The target is an HPt domain-containing protein from Algoriphagus, possibly just one domain of it, with this sequence: METPSLHYLKELSCGNKLFEKKILKLLIEELPMEYNTYQQAIDSNNYFWASETVHRIKHKIAFFQMQNALNVTEKHELALRSGKLNFQEEFQDIVAKILKFLPERPE

The starting design is a 68-residue minibinder: MKFEKDLTIKQKKLILEYIIAMLSEGSPDPKKVAELMKELGVKSEEEVEKFIKEDKEAIARAAQLYKQ

All structures and binding effects described here are computed predictions, and none is an experimental measurement.

The binder rests on the target mainly through helices 1 and 4. On helix 1, its L23 nestles among target I23, L26, H59, K60 and F63 and makes a backbone hydrogen bond to K60, while its L16 meets target F19 and its M22 meets target H59. In the following loop, binder E25 lies beside target E30. From helix 3, binder E49 hydrogen-bonds to target H55 and leans on H59.

Along helix 4, binder K56, I59 and A63 touch target Y8, L12 and F19, respectively. Just beyond, binder Y66 lies across target L18, F19 and K22, and the backbones of A63 and Y66 both hydrogen-bond to target N16. Each step mutates the template, meaning the best binder design so far.

What does E25→G do in the loop after helix 1?

It is predicted to strengthen binding. The glutamate makes a backbone hydrogen bond to target E30, but also holds its negative charge close to that residue's own. Glycine only grazes target E30, E34, R56 and K60. Relief from the repulsion probably outweighs the lost hydrogen bond, and glycine's flexible backbone may also suit the turn. G25 enters the template.

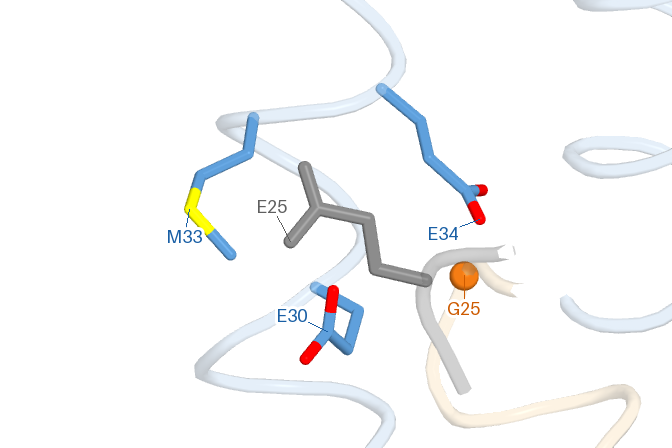
E25→G is shown with the old side chain in gray, the new residue in orange and target E30, M33 and E34 in blue. Each close-up shows one of several predicted models, with close polar atoms joined by dashes; a bond that most other predictions lack is treated as absent in the text.

How does L23→I fare on helix 1?

This variant is predicted to bind far worse, and the template keeps leucine. L23 fits among five target side chains, whereas the isoleucine variant cannot be placed on the target with confidence. The two residues are the same size, so shape is the likely cause: isoleucine branches nearer the backbone and may not fill the pocket in the same way.

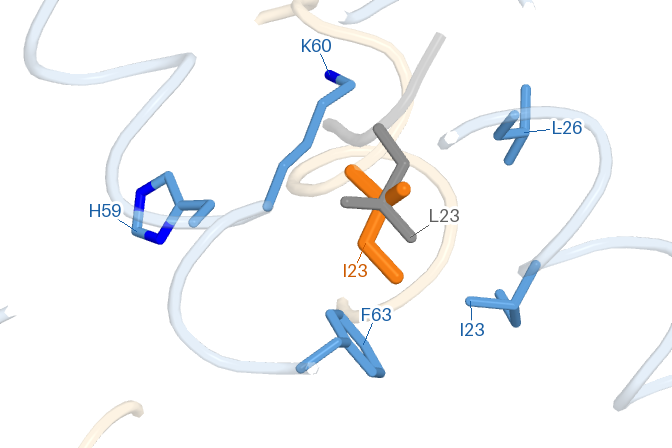
L23→I is shown among target I23, L26, H59, K60 and F63.

What happens with K56→Y/A63→Q, both on helix 4?

The modelled interaction gets much weaker, and neither mutation is kept. In the template, K56 lies against target Y8 and the small A63 sits against target F19. The variant has no reliable binding arrangement. Added bulk could hold helix 4 away from the target, but this step cannot tell the two effects apart.

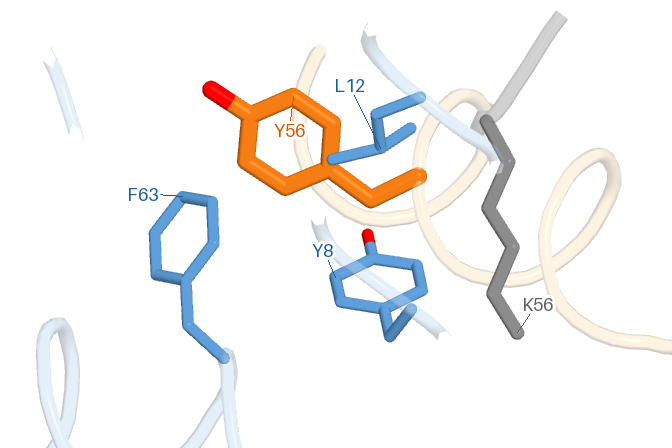
K56→Y is shown near target Y8, L12 and F63, with the variant laid onto the template's pose.

What is the effect of S24→R, just past helix 1?

It is predicted to destabilize the complex greatly, so serine stays. S24 only brushes target L26 and E30. Arginine might seem a natural partner for E30, yet no dependable pose emerges to show such a pair. The turn beside binder L23 may have too little room for so long a side chain.

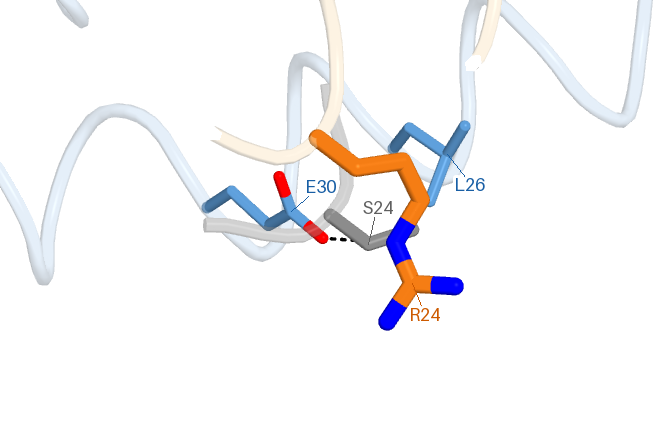
S24→R appears beside target L26 and E30.

How does helix 1 respond to I20→D?

The design is predicted to bind much worse, and the mutation is dropped. I20 makes only light contact with target K22 and L26, and the variant's placement is uncertain, so the contacts explain little. One possibility is that this site needs a hydrophobic side chain to support the helix at the edge of the interface.

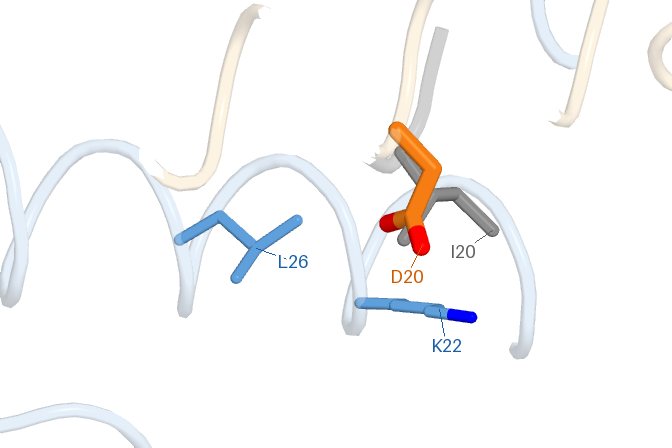
I20→D is drawn with target K22 and L26.

What follows from I59→S on helix 4?

Binding is predicted to weaken sharply, and the template is unchanged. I59 presses against target L12, one hydrocarbon side chain on another. With serine, the binder finds no convincing position. A short, polar side chain probably cannot cover that leucine.

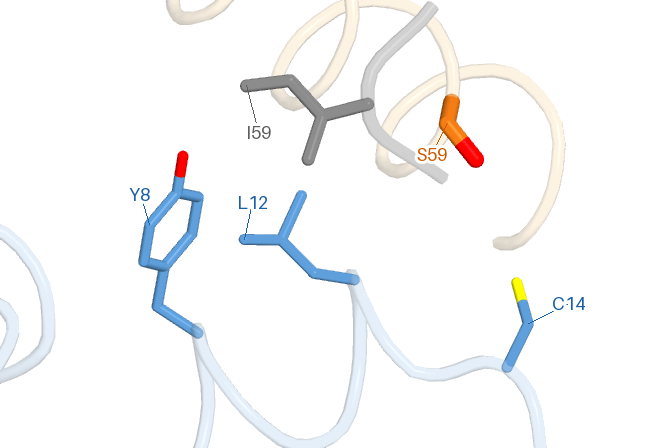
I59→S is shown near target Y8, L12 and C14, with the variant superimposed on the template's pose.

What about Q64→F/Y66→N, near the binder's C terminus?

The pair is predicted to destabilize the complex severely and is set aside. In the template, Q64 hydrogen-bonds to the backbone of target S13, and Y66 covers target L18, F19 and K22. The new contacts cannot be read reliably. Phenylalanine cannot make glutamine's hydrogen bond, and asparagine lacks tyrosine's broad ring, so either mutation or both could be responsible.

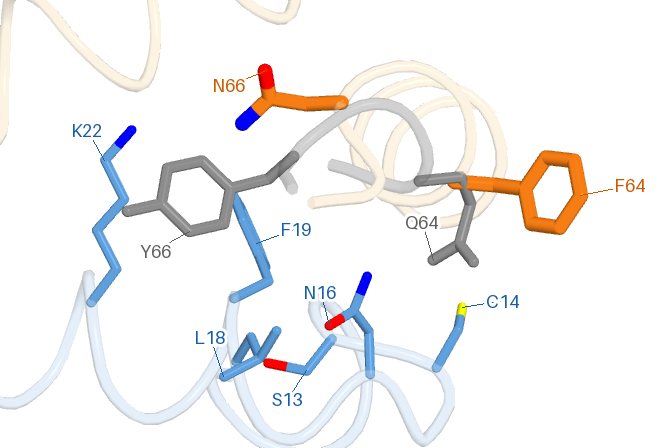
Q64→F/Y66→N is shown with target S13, C14, N16, L18, F19 and K22.

How does Q64→E compare with the template?

The modelled interaction becomes far weaker, so glutamine remains. Glutamate has nearly the same shape but cannot donate a hydrogen bond to the backbone of target S13, and the variant has no trustworthy pose. The cost may come less from that bond than from putting a negative charge near the target's backbone oxygens.

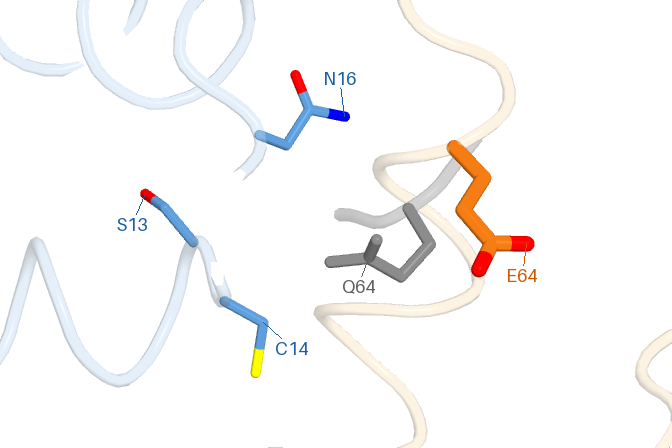
Q64→E appears next to target S13, C14 and N16.

What does K67→W do in the binder's tail?

It is predicted to weaken binding greatly and is not adopted. K67 scarcely reaches target L18, and the tryptophan variant cannot be positioned with any assurance. So slight a contact does not explain the loss, though a large, rigid ring might disturb the neighboring binder Y66.

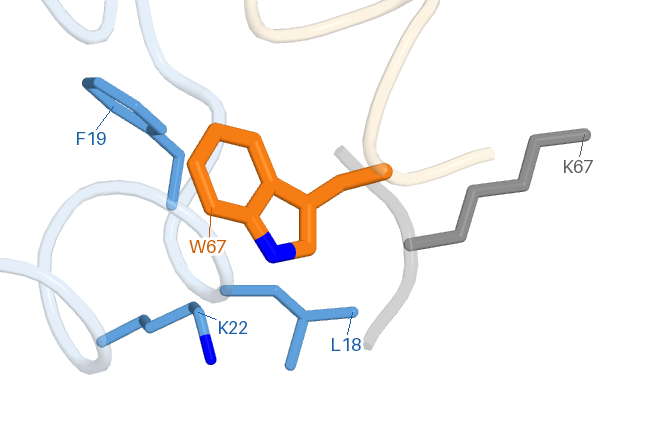
K67→W is drawn with target L18, F19 and K22.

What comes of A58→V on helix 4?

The variant is predicted to bind better and becomes the template. Neither alanine nor valine keeps up a contact with the target, and the hydrogen bond from binder Q64 to target S13 disappears, so that bond seems dispensable. The contacts do not account for the gain. Valine may improve packing within the binder.

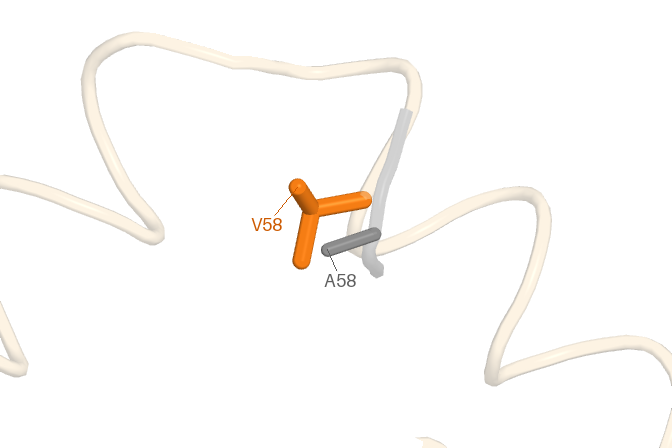
A58→V is shown with no target residue close enough to draw.

How does the design fare with S44→N/R61→S, in a loop and on helix 4?

Together they are predicted to stabilize the complex, and both join the template. Neither position holds a lasting contact with the target, before or after. The effect may be indirect, through the binder's shape or overall charge, and it cannot be assigned to either mutation alone.

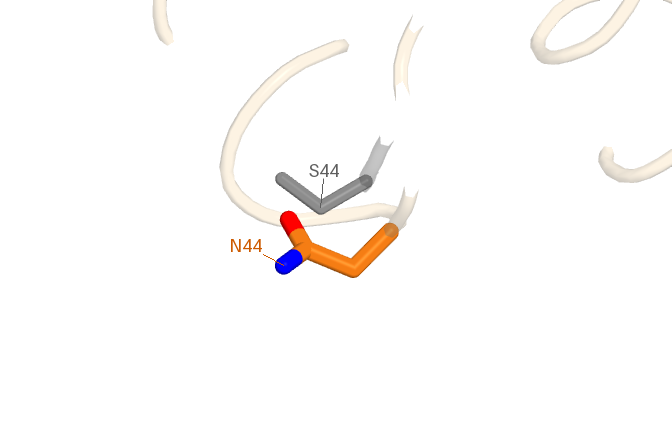
S44→N is shown with no target residue within drawing range.

What happens with A63→M on helix 4?

The modelled interaction gets much weaker, and alanine is retained. A63 lies against target F19 while its backbone bonds to target N16. Methionine leaves the binder without a well-defined placement. The helix probably approaches so closely here that only a small side chain fits.

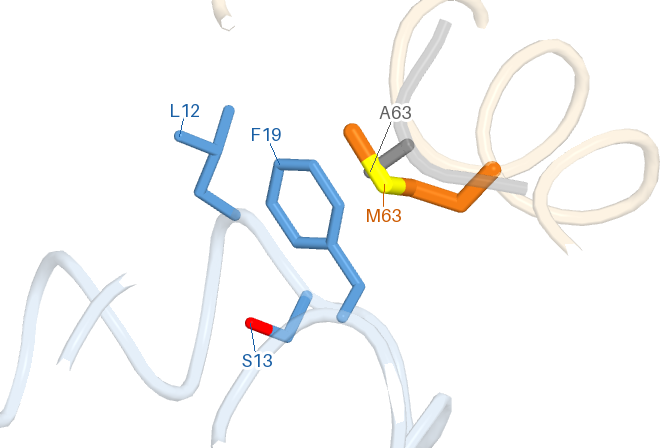
A63→M is shown beside target L12, S13 and F19.

What is the result of I20→E/M22→S on helix 1?

This design is predicted to bind far worse, and neither mutation carries forward. In the template, I20 skims target K22 and L26, and M22 rests on target H59. The variant's pose is unresolved. Both mutations trade a hydrophobic side chain for a polar one, a plausible cause, though their shares are unknown.

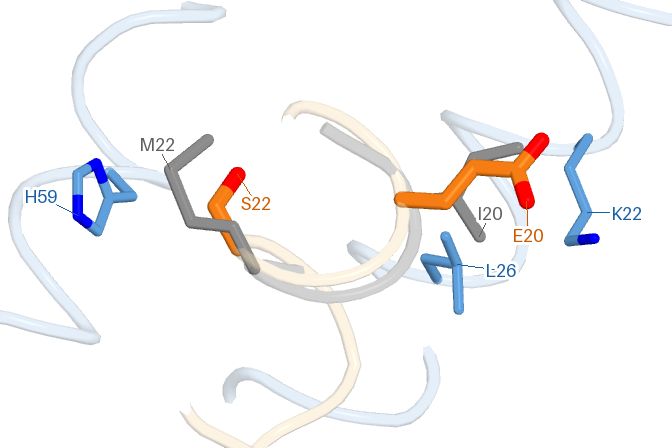
I20→E/M22→S is drawn with target K22, L26 and H59.

How does E49→S/A63→I play out across helices 3 and 4?

A large weakening of binding is predicted, so the template stands. Its E49 now hydrogen-bonds to both target H55 and H59, and its A63 sits against target F19. No credible arrangement is found for the variant. Serine may be too short to reach the histidines, and isoleucine may crowd position 63 as methionine seems to, but neither effect is isolated here.

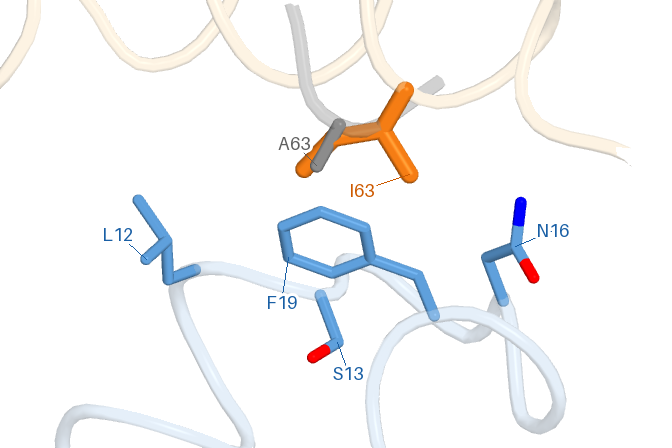
A63→I is shown near target L12, S13, N16 and F19.

What does I59→V change on helix 4?

It is predicted to weaken binding, and isoleucine stays. Valine still touches target L12, but with one carbon fewer it probably covers less of it. Alongside the much larger loss with serine, this suggests that both hydrophobic character and reach matter at position 59.

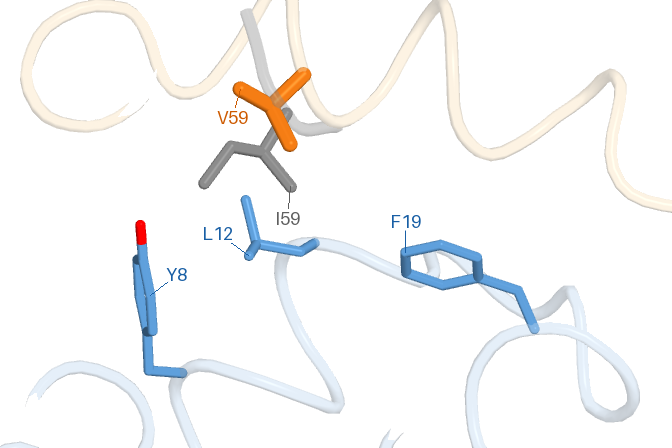
I59→V appears with target Y8, L12 and F19.

What about I20→Q on helix 1?

The mutation is predicted to destabilize the complex greatly and is discarded. Isoleucine's light touch on target K22 and L26 gives way to an uncertain pose. Glutamine is neutral, so negative charge alone cannot explain the losses at this position. The shared feature is the removal of a hydrophobic side chain, which may help hold the binder in shape.

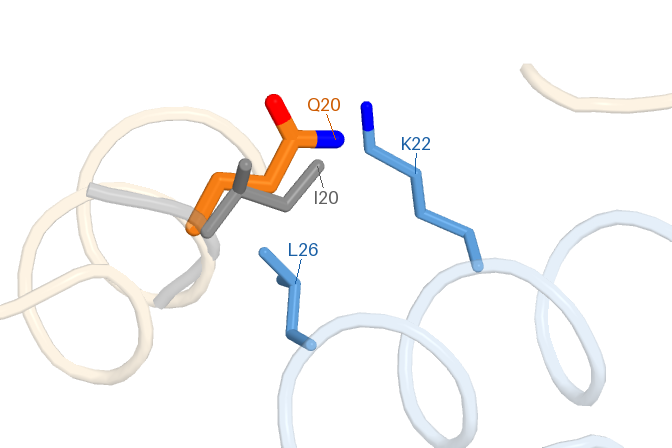
I20→Q is shown beside target K22 and L26.

How does Y66→I fare, just beyond helix 4?

The modelled interaction is far weaker, and the template keeps tyrosine. Y66 spans target L18, F19 and K22 with its backbone bonded to target N16, whereas the isoleucine variant has no secure placement. Hydrophobicity alone appears insufficient, and this patch may need the breadth of an aromatic ring.

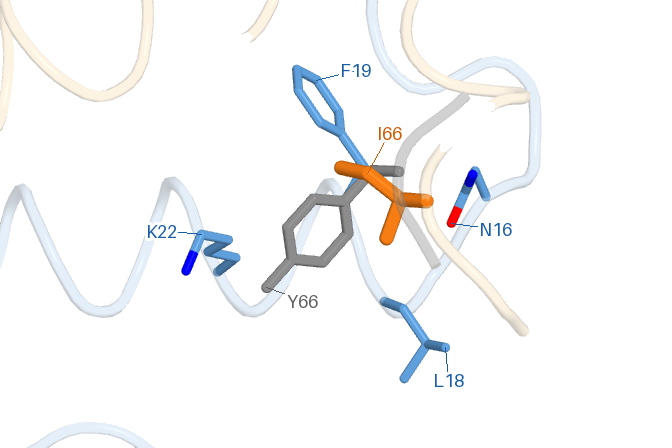
Y66→I is drawn with target N16, L18, F19 and K22.

What follows from L23→A on helix 1?

The variant is predicted to bind much worse, so leucine remains. Alanine still touches target I23, L26 and F63 and picks up L27, but loses H59 and K60, including the backbone hydrogen bond. Elsewhere, binder I19 comes against target L12, F19 and F63, while binder E49 loses its bond to target H55 and binder A60 leaves target L12. The binder seems to shift around an underfilled pocket, and the new contacts do not compensate.

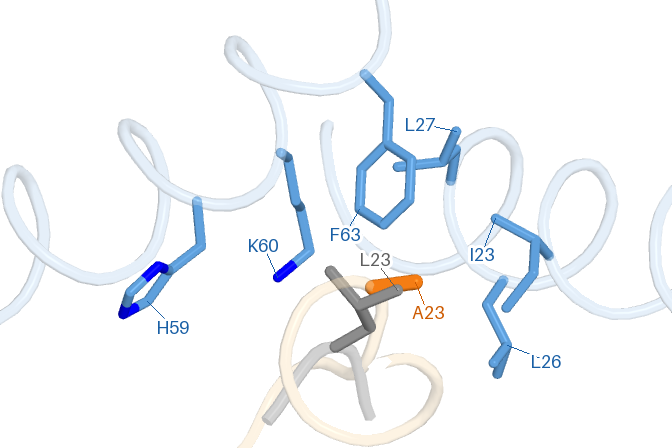
L23→A is shown among target I23, L26, L27, H59, K60 and F63.

What is the effect of A60→S on helix 4?

Predicted binding is essentially unchanged, and the template keeps alanine. Both residues lie against target L12. Serine is probably small enough to preserve the fit, with no evident benefit from its hydroxyl group.

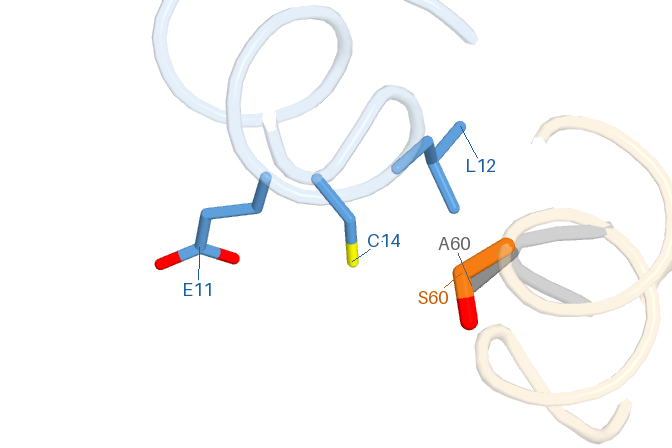
A60→S appears beside target E11, L12 and C14.

The best design overall carries E25→G/S44→N/A58→V/R61→S, has a confidently modelled interface and is predicted to bind far better than the start. Its sequence is: MKFEKDLTIKQKKLILEYIIAMLSGGSPDPKKVAELMKELGVKNEEEVEKFIKEDKEVIASAAQLYKQ

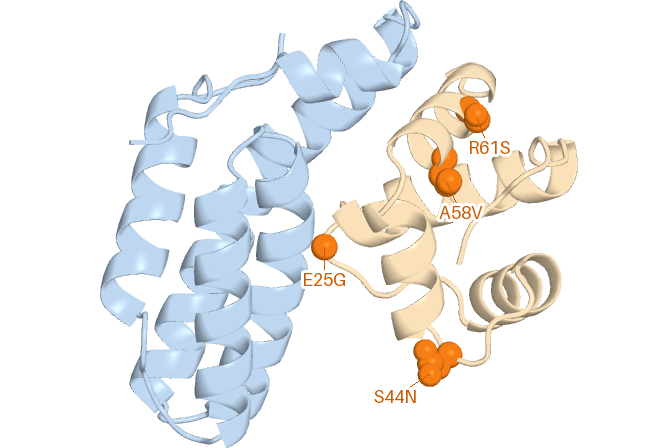
The whole final complex is shown with the target in pale blue, the binder in pale orange and the side chains that differ from the start as orange spheres.

What, then, does this target want from a binder?

The predictions favor closely fitted hydrophobic side chains. Binder position 23 does best with leucine, filling the pocket of target I23, L26, H59, K60 and F63. Position 59 favors isoleucine against target L12, position 63 a small alanine against target F19, and position 66 tyrosine across target L18, F19 and K22. Position 60 accepts alanine or serine, and position 20 favors isoleucine over polar residues despite its slight contact.

Around these, binder L16 and M22 cover target F19 and H59, and binder E49 hydrogen-bonds to target H55 and H59. In the best design, binder K53 and K56 also form salt bridges with target E74 and E11, respectively. None of these five positions is tested alone. Away from the interface, the predictions favor binder V58 and the N44/S61 pair.

They argue against a negative charge beside target E30, where binder G25 does better, and against glutamate at position 64, arginine at 24 or tryptophan at 67. They also disfavor adding bulk at position 63 and shrinking or reshaping the side chains at 23, 59 and 66.